# Substitutions in a minibinder against a RelE/StbE family toxin

## The starting design

The starting design was an 81-residue minibinder that lay with its first helix and second strand against a type II toxin-antitoxin mRNA interferase toxin of the RelE/StbE family, from the Terrabacteria group.

Target sequence: MPSYRSFVFTDTFLDSYTSRDFSAADRARFKRALRLLDEDERHPSLRLHQLQGPLAGVWSVSASDVLRITFERLDGGRKLLGVCSRHYDR

Starting sequence: MSSRLRVAAPELGPEEEREFLRRFRRFRRRLGDPSLFVIRWDTRDEDSRIYVYARRPVSEEERRALARALAGFPIEARDER

Predicted structure:
């Protein structure tokens, strides 16, 4: 049975995902990143890493060279989705 | 007691998907308990479906409020997990 239970879709995630700052193509990339994250968070294209400093405990994955999704880990392997963002740092 | 409410949004294109999520988010902001309704979204398919679930039985007033917020989208009430 498909498991879409691994994600908790927060208000912050929904606000950022639906923002006018992202195109339909950007949203397709976010969706593909979520699909990969659900299937295998170690997939190389995700470039999974933990943030540091005040954001310790927050994880980041790439949806493209500039698109990112953050999340926090919950019990039972679930992920609390944070923010969709655009970064120009390559 | 009433069953858990499930709403499915069939065959949404990208802009309809965005609008569905925007309306749900605005609706949830107005609730006294913002955790009452949650989304499950299977993003593994090209034509992913969005489901809205109630975490407890909902009143008729709450059911009608959700239906108004999502007007223009199909709504199915089901006894779901």
């Amino acid at each position: 049975m498909p498991s879409y239970r691994s994600f908790v879709f927060t208000d912050t995630f929904l606000d950022s995902y639906t923002s006018r700052d992202f195109s339909a193509a950007d949203r397709a990339r976010f969706k593909r990143a979520l699909r990969l994250l659900d299937e295998d968070e170690r997939h190389p294209s995700l470039r999974l890493h933990q943030l540091q400093g005040p954001l310790a405990g927050v994880w980041s994955v790439s949806a493209s060279d500039v698109l990112r999704i953050t999340f926090e880990r919950l019990d039972g392997g679930r992920k609390l989705l944070g923010v969709c963002s655009r970064h120009y740092d390559r | 007691m009433s069953s858990r409410l499930r709403v499915a949004a069939p065959e949404l294109g990208p802009e309809e998907e965005r609008e569905f999520l925007r309306r749900f988010r605005r609706f949830r902001r107005r609730l006294g308990d913002p955790s009452l309704f949650v989304i499950r979204w299977d993003t593994r398919d090209e034509d992913s479906r969005i489901y809205v679930y109630a975490r407890r039985p909902v009143s008729e007033e709450e059911r009608r409020a959700l239906a108004r917020a999502l007007a223009g989208f199909p709504i199915e009430a089901r006894d779901e997990r």

Binder residues L21, F24, I39 and W41 covered a largely hydrophobic patch around target F9, L14 and Y17. Salt bridges bordered it, joining binder E15 to target R27, binder E17 to target K31, and binder R25 and R28 to target D11.

All structures and binding outcomes here were computational estimates, and none was measured. Each round modified the parent, the best design up to that point, and its substitutions were carried forward only if the variant ranked better. Residues below belong to the binder unless labelled as the target's.

## Round 1: E to Q at position 15, E to R at 17, R to G at 44, R to K at 81

E15, E17 and R44 formed salt bridges with target R27, K31 and D38, respectively, while R81 had no stable contact. The variant ranked far worse and could not be placed reliably. Removing three charge pairs, and putting a positive residue beside target K31, probably contributed.

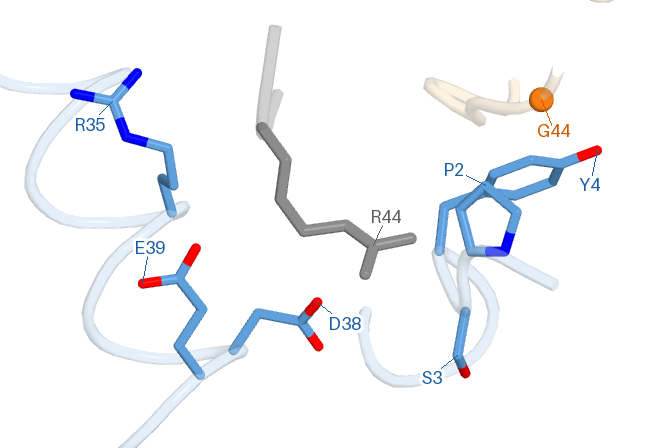
R to G at position 44, overlaid on the parent's pose near target R35 and D38, with the old side chain gray, the new residue orange and target residues blue. Each close-up shows one of several predicted models, with close polar atoms joined by dashes; some don't hold up in repeat predictions, and the text doesn't count them.

## Round 2: R to Q at position 25, R to E at 28

R25 paired with target D11 and D15, and R28 engaged target D11 and the target F9 backbone. Predicted affinity decreased sharply. The binder adopted a different pose, in which Q25 hydrogen-bonded to that backbone and E28 had no lasting partner. This acidic patch probably disfavored trading two positive charges for a negative one.

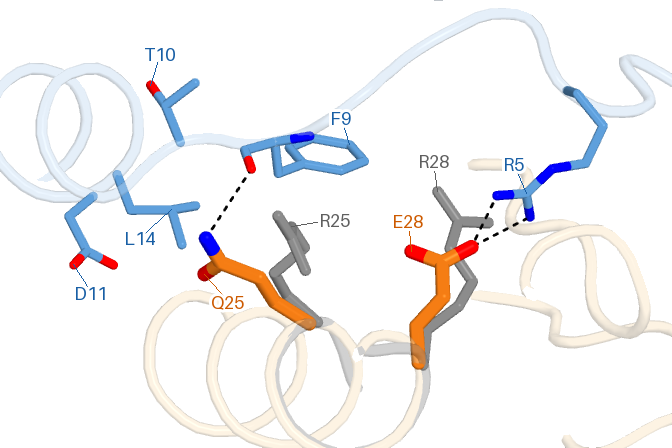
R to Q at position 25 and R to E at 28 near target F9 and D11, with the parent overlaid on the variant's pose.

## Round 3: R to L at position 28, D to Q at 42, Y to A at 53, R to K at 81

R28 held target F9 and D11, and D42 rested on target Y4; the other two lacked stable contacts. The variant underperformed in silico. Its pose shifted, bringing Q42 against target M1 and S3 and pairing R29 with target D11, while F24 left target L14. Leucine could not reproduce the polar bonds of R28, a plausible cause.

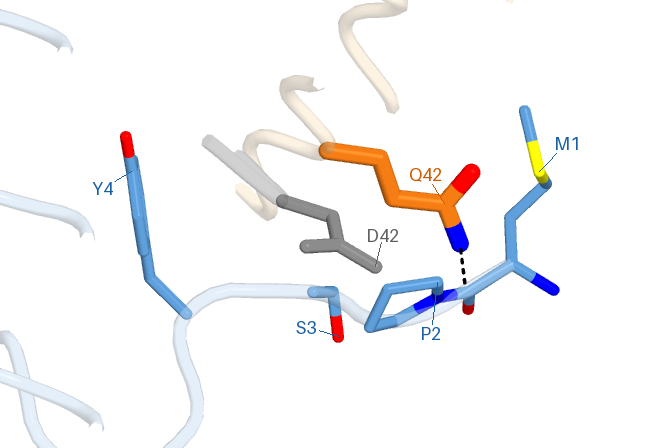
D to Q at position 42, with target M1, S3 and Y4.

## Round 4: R to E at position 40, T to F at 43, R to T at 55

R40 lay on target Y4 near the like-charged target R5, T43 only grazed target K31, L34 and R35, and R55 had no regular partner. This variant ranked better and became the parent. F43 packed against those three residues and target F7 and F9, while E40 stayed on target Y4. Fuller hydrophobic packing and relief of charge repulsion may both have helped.

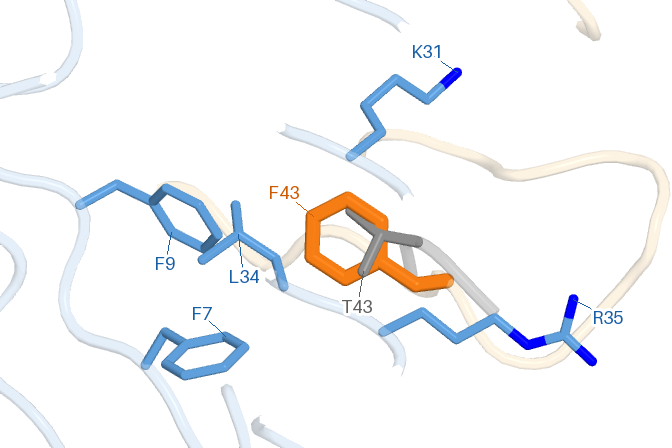
T to F at position 43, with target F7, F9, K31, L34 and R35.

## Round 5: L to S at position 21, R to T at 44, E to S at 80

L21 sat against target Y17 and T18, R44 now just brushed target D38, and E80 made no consistent contact. A large predicted loss followed, with no dependable pose. Placing a small polar serine in the hydrophobic center was the likeliest cause.

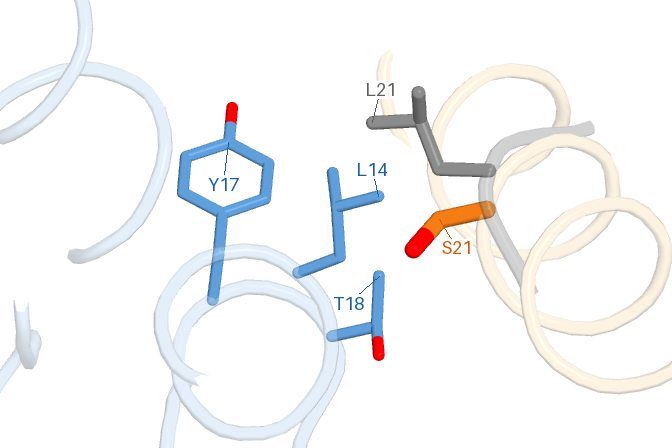
L to S at position 21, overlaid on the parent's pose near target L14, Y17 and T18.

## Round 6: R to K at position 4, E to A at 17, L to H at 21, T to S at 55

R4 touched target M1, E17 bonded to target Y17 and K31, and L21 met target Y17 and T18; T55 was unengaged. The variant was a much poorer predicted binder, and its placement was uncertain. Alanine could not keep the bonds of E17, and histidine was probably too polar to replace L21.

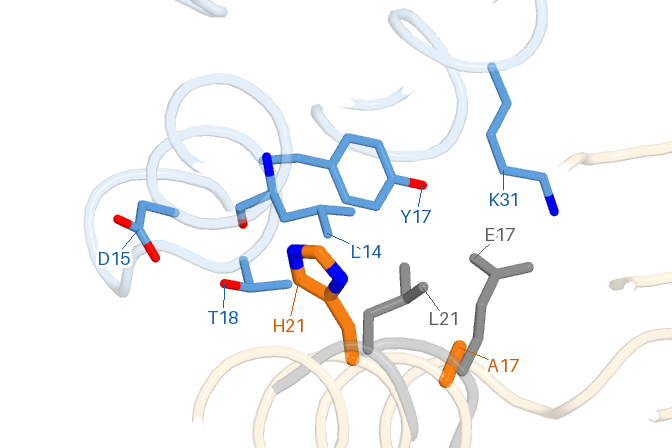
L to H at position 21 and E to A at 17, overlaid on the parent's pose near target Y17, T18 and K31.

## Round 7: R to Y at position 25, F to A at 27

R25 lay across target D11, L14 and D15, pairing with both acids, whereas F27 had no stable target contact. Predicted affinity increased, and both substitutions were kept. Y25 covered the same residues and hydrogen-bonded to target D15, although E17 lost its bond to target Y17 and L21 left target T18. A ring with a polar tip may suit this mixed surface, but A27 could also have contributed.

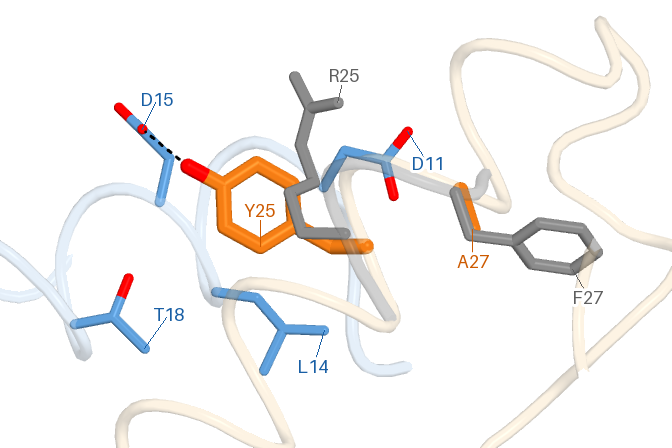
R to Y at position 25 and F to A at 27, with target D11, L14 and D15.

## Round 8: P to F at position 14, E to M at 40, D to G at 42, S to A at 48

P14 skimmed target A24 and S48 hydrogen-bonded to target K31; E40 and D42 had no persistent contacts in this parent. The variant underperformed severely in silico, yielding no reliable pose. Loss of the serine hydroxyl, or a second strand loosened by glycine, might have been responsible.

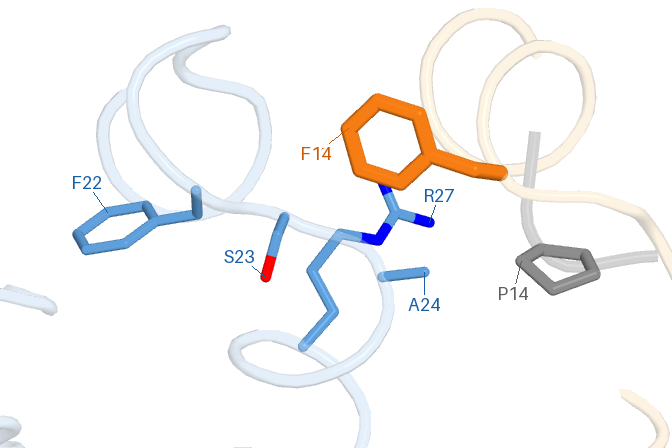
P to F at position 14, with target F22, S23, A24 and R27.

## Round 9: E to W at position 17, R to V at 29, Y to K at 53

E17 paired with target K31, R29 scarcely reached target D11, and Y53 lacked a stable contact. Predicted affinity fell steeply, and the pose was unresolved. A bulky, uncharged tryptophan was probably a poor replacement for the acid facing that lysine.

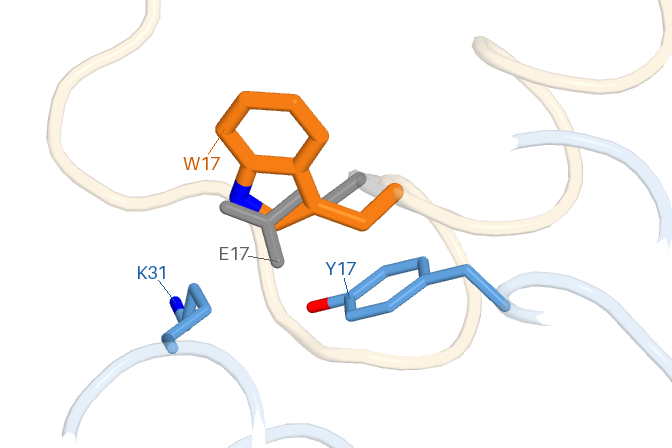
E to W at position 17, overlaid on the parent's pose near target Y17 and K31.

## Round 10: R to K at position 18, R to F at 28, F to Y at 43, Y to I at 53

R18 contacted target T18 and R27, R28 held target F9 and D11, and F43 filled the pocket beside target L34; Y53 was unengaged. The combination ranked far worse, with no trustworthy placement. Loss of R28 was a plausible cause, in line with rounds 2 and 3.

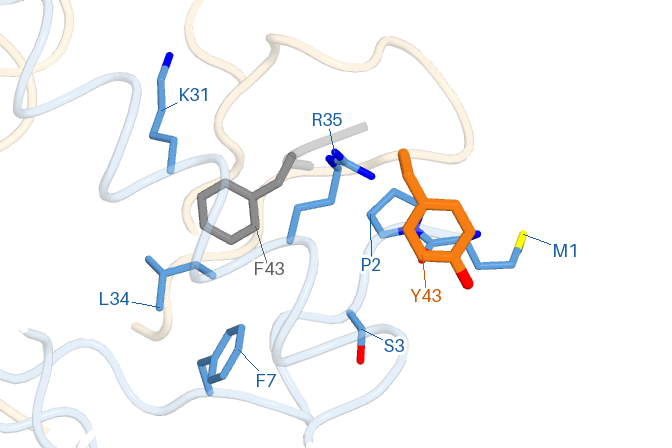
F to Y at position 43, overlaid on the parent's pose near target F7, K31, L34 and R35.

## Round 11: E to S at position 17, Y to E at 25, E to H at 40, F to N at 43

E17 paired with target K31, Y25 bonded to target D15, and F43 reached target F7 and F9; E40 had no steady partner. The result was a large predicted loss without a credible pose. A missing salt bridge, an acid facing two target acids and a polar residue in the pocket could each have hurt.

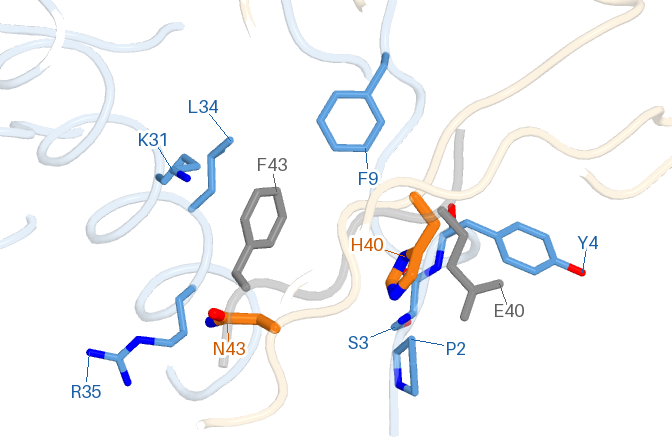
F to N at position 43 and E to H at 40, overlaid on the parent's pose near target Y4, F9 and L34.

## Round 12: R to W at position 18, D to E at 42, F to L at 43

R18 bonded to the target T18 backbone beside target R27, D42 had no lasting contact, and F43 occupied its pocket. Predicted affinity was essentially unchanged, so the parent stayed. W18 kept the backbone bond and added packing on target R20, and E42 grazed target Y4. L43 gained a backbone hydrogen bond to target R35 but missed target F7 and F9, and E15 lost its salt bridge. Gains and losses may have cancelled.

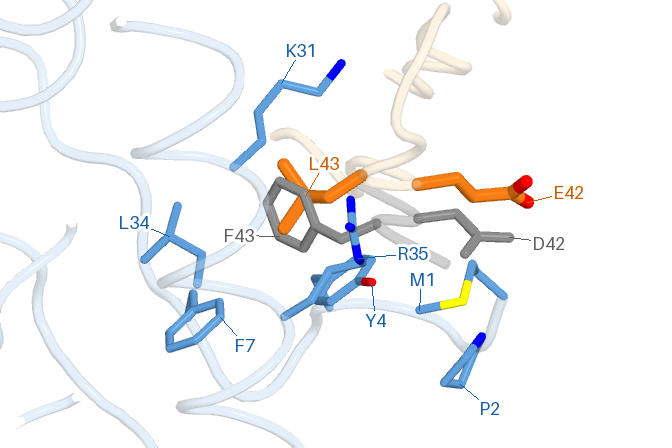
F to L at position 43 and D to E at 42, with target Y4, F7, L34 and R35.

## Round 13: P to E at position 10, V to I at 52, Y to F at 53, P to V at 74

None of these four residues consistently touched the target. The variant outperformed the parent in silico and replaced it. The new residues made no stable contacts either, but E17 regained its hydrogen bond to target Y17 and L21 reached target L14. Contacts at the substituted sites did not explain the gain, which may have reflected adjustment of the binder's fold.

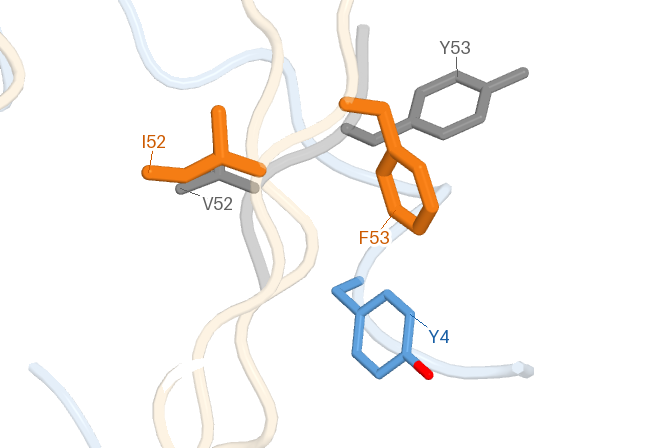
Y to F at position 53 and V to I at 52, with target Y4.

## Round 14: E to D at position 17, F to Y at 43

E17 engaged target Y17 and K31, and F43 contacted target F7, F9, K31, L34 and R35. The variant ranked about level with the parent and was not retained. D17 kept only the salt bridge, Y43 packed against target K31, L34 and R35, and E15 reached target A24. Conserving the charge and the ring apparently sufficed.

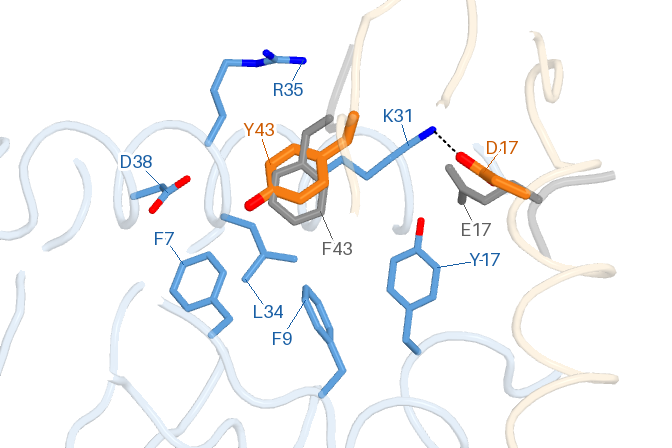
F to Y at position 43 and E to D at 17, with target Y17, K31, L34 and R35.

## Round 15: L to A at position 21, F to V at 43, S to L at 48, Y to S at 51

L21 rested on target L14 and Y17, F43 filled its pocket, and S48 bonded to target K31; Y51 had no regular partner. This was a far poorer predicted binder, whose pose remained uncertain. Shrinking two hydrophobic anchors while removing a hydrogen bond probably undermined the interface.

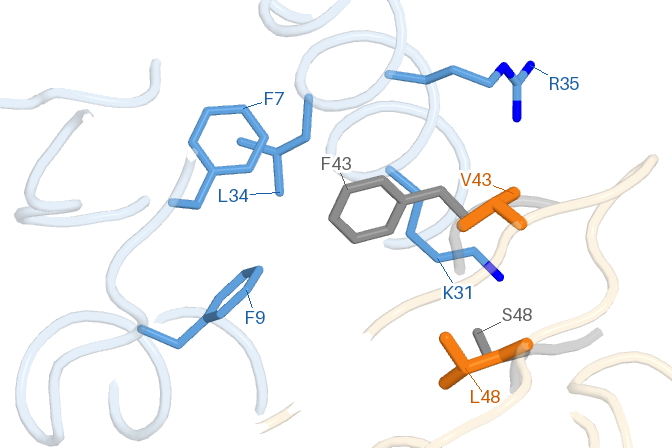
F to V at position 43 and S to L at 48, overlaid on the parent's pose near target F9, K31 and L34.

## Round 16: R to A at position 18, F to L at 43

R18 touched target T18 and R27, and F43 extended to target F7 and F9. Predicted affinity decreased. A18 retained only target R27, and L43 again missed both target rings. Because L43 had been tolerated alongside W18 in round 12, the lost packing and backbone bond at target T18 seemed the likelier cause.

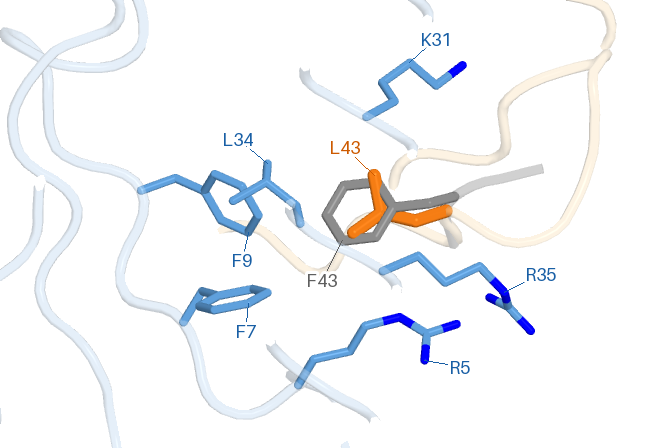
F to L at position 43, with target F7, F9, K31, L34 and R35.

## Round 17: R to V at position 28, D to L at 42, S to A at 48

R28 bonded to target F9 and D11, and S48 to target K31, while D42 was unengaged. The variant ranked far below the parent and gave no dependable pose. Nonpolar replacements could form none of those side-chain bonds, which probably accounted for the loss.

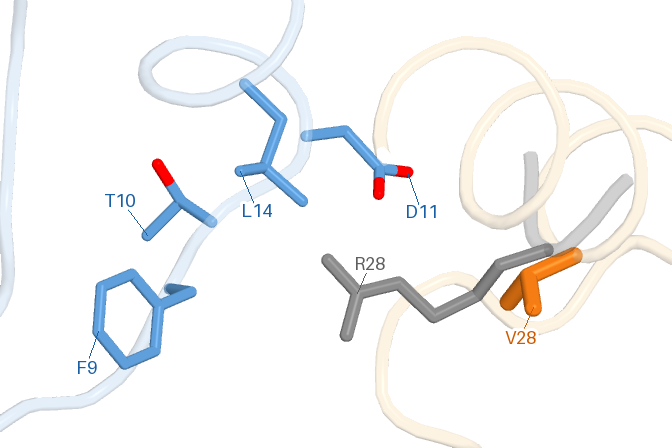
R to V at position 28, overlaid on the parent's pose near target F9 and D11.

## Round 18: E to D at position 17, R to N at 28, D to E at 45, Y to F at 51

E17, R28 and D45 formed salt bridges with target K31, D11 and R35, respectively; Y51 had no stable contact. A large predicted loss resulted. D17 kept its bridge, but N28 and E45 found no lasting partners, and Y25 lost its bond to target D15. Since D17 had been tolerated in round 14, positions 28 and 45 were the stronger suspects.

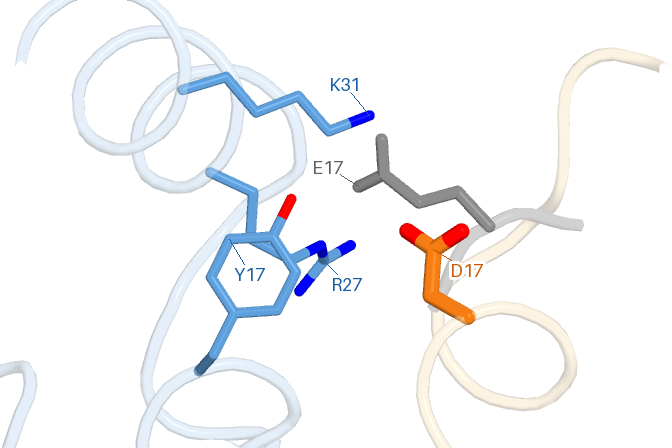
E to D at position 17, with target Y17, R27 and K31.

## Round 19: R to Y at position 29, I to K at 39

R29 lightly brushed target D11, and I39 packed against target F9. The variant underperformed heavily in silico and could not be positioned with confidence. Burying a lysine charge in the hydrophobic patch was the most likely reason.

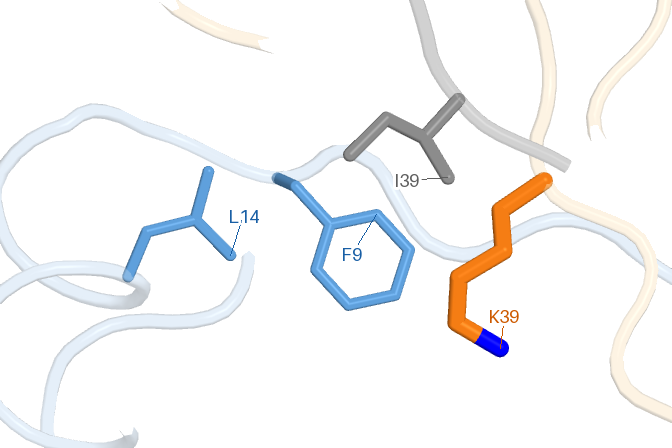
I to K at position 39, overlaid on the parent's pose near target F9 and L14.

## The final design

The best design came from round 13 and ranked far better than the start, with a confidently predicted interface. It carried E40, F43 and T55 from round 4, Y25 and A27 from round 7, and E10, I52, F53 and V74 from round 13.

Final sequence: MSSRLRVAAEELGPEEEREFLRRFYRARRRLGDPSLFVIEWDFRDEDSRIYIFATRPVSEEERRALARALAGFVIEARDER

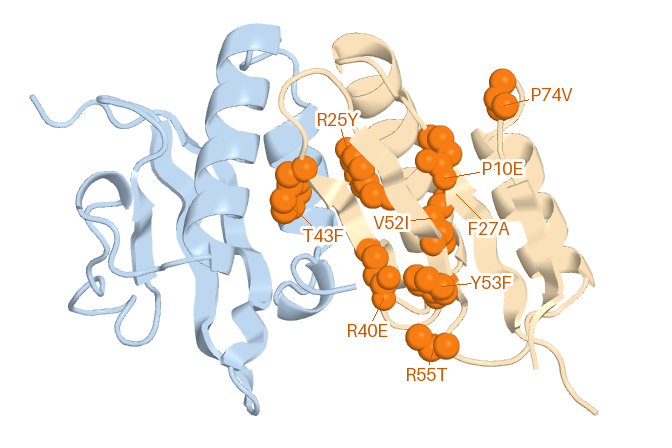
The final complex, with the target pale blue, the binder pale orange and side chains that differ from the start as orange spheres.

## What the target wants from a binder

Every round combined substitutions, so preferences at single positions remained inferences. The predictions favored a hydrophobic center of L21, F24, I39 and W41 over target F9, L14 and Y17, although F24 and W41 were never varied. They also favored a large, mostly nonpolar residue at position 43. Phenylalanine reached target F7 and F9, while leucine and tyrosine were tolerated in some combinations.

Around this center, the predictions favored an acid at position 17 and serine at 48 for target K31, tyrosine at 25 across target L14 and D15, and possibly aspartate at 45 for target R35. Position 18 suited a long hydrogen-bond donor, arginine or tryptophan, reaching the target T18 backbone. Arginine at 28 linked target D11 and the target F9 backbone, and every variant lacking it ranked worse. The other choices to avoid, by these predictions, were small or polar residues at 21 and 43, loss of the acid at 17, an acid facing target D11, and lysine at 39.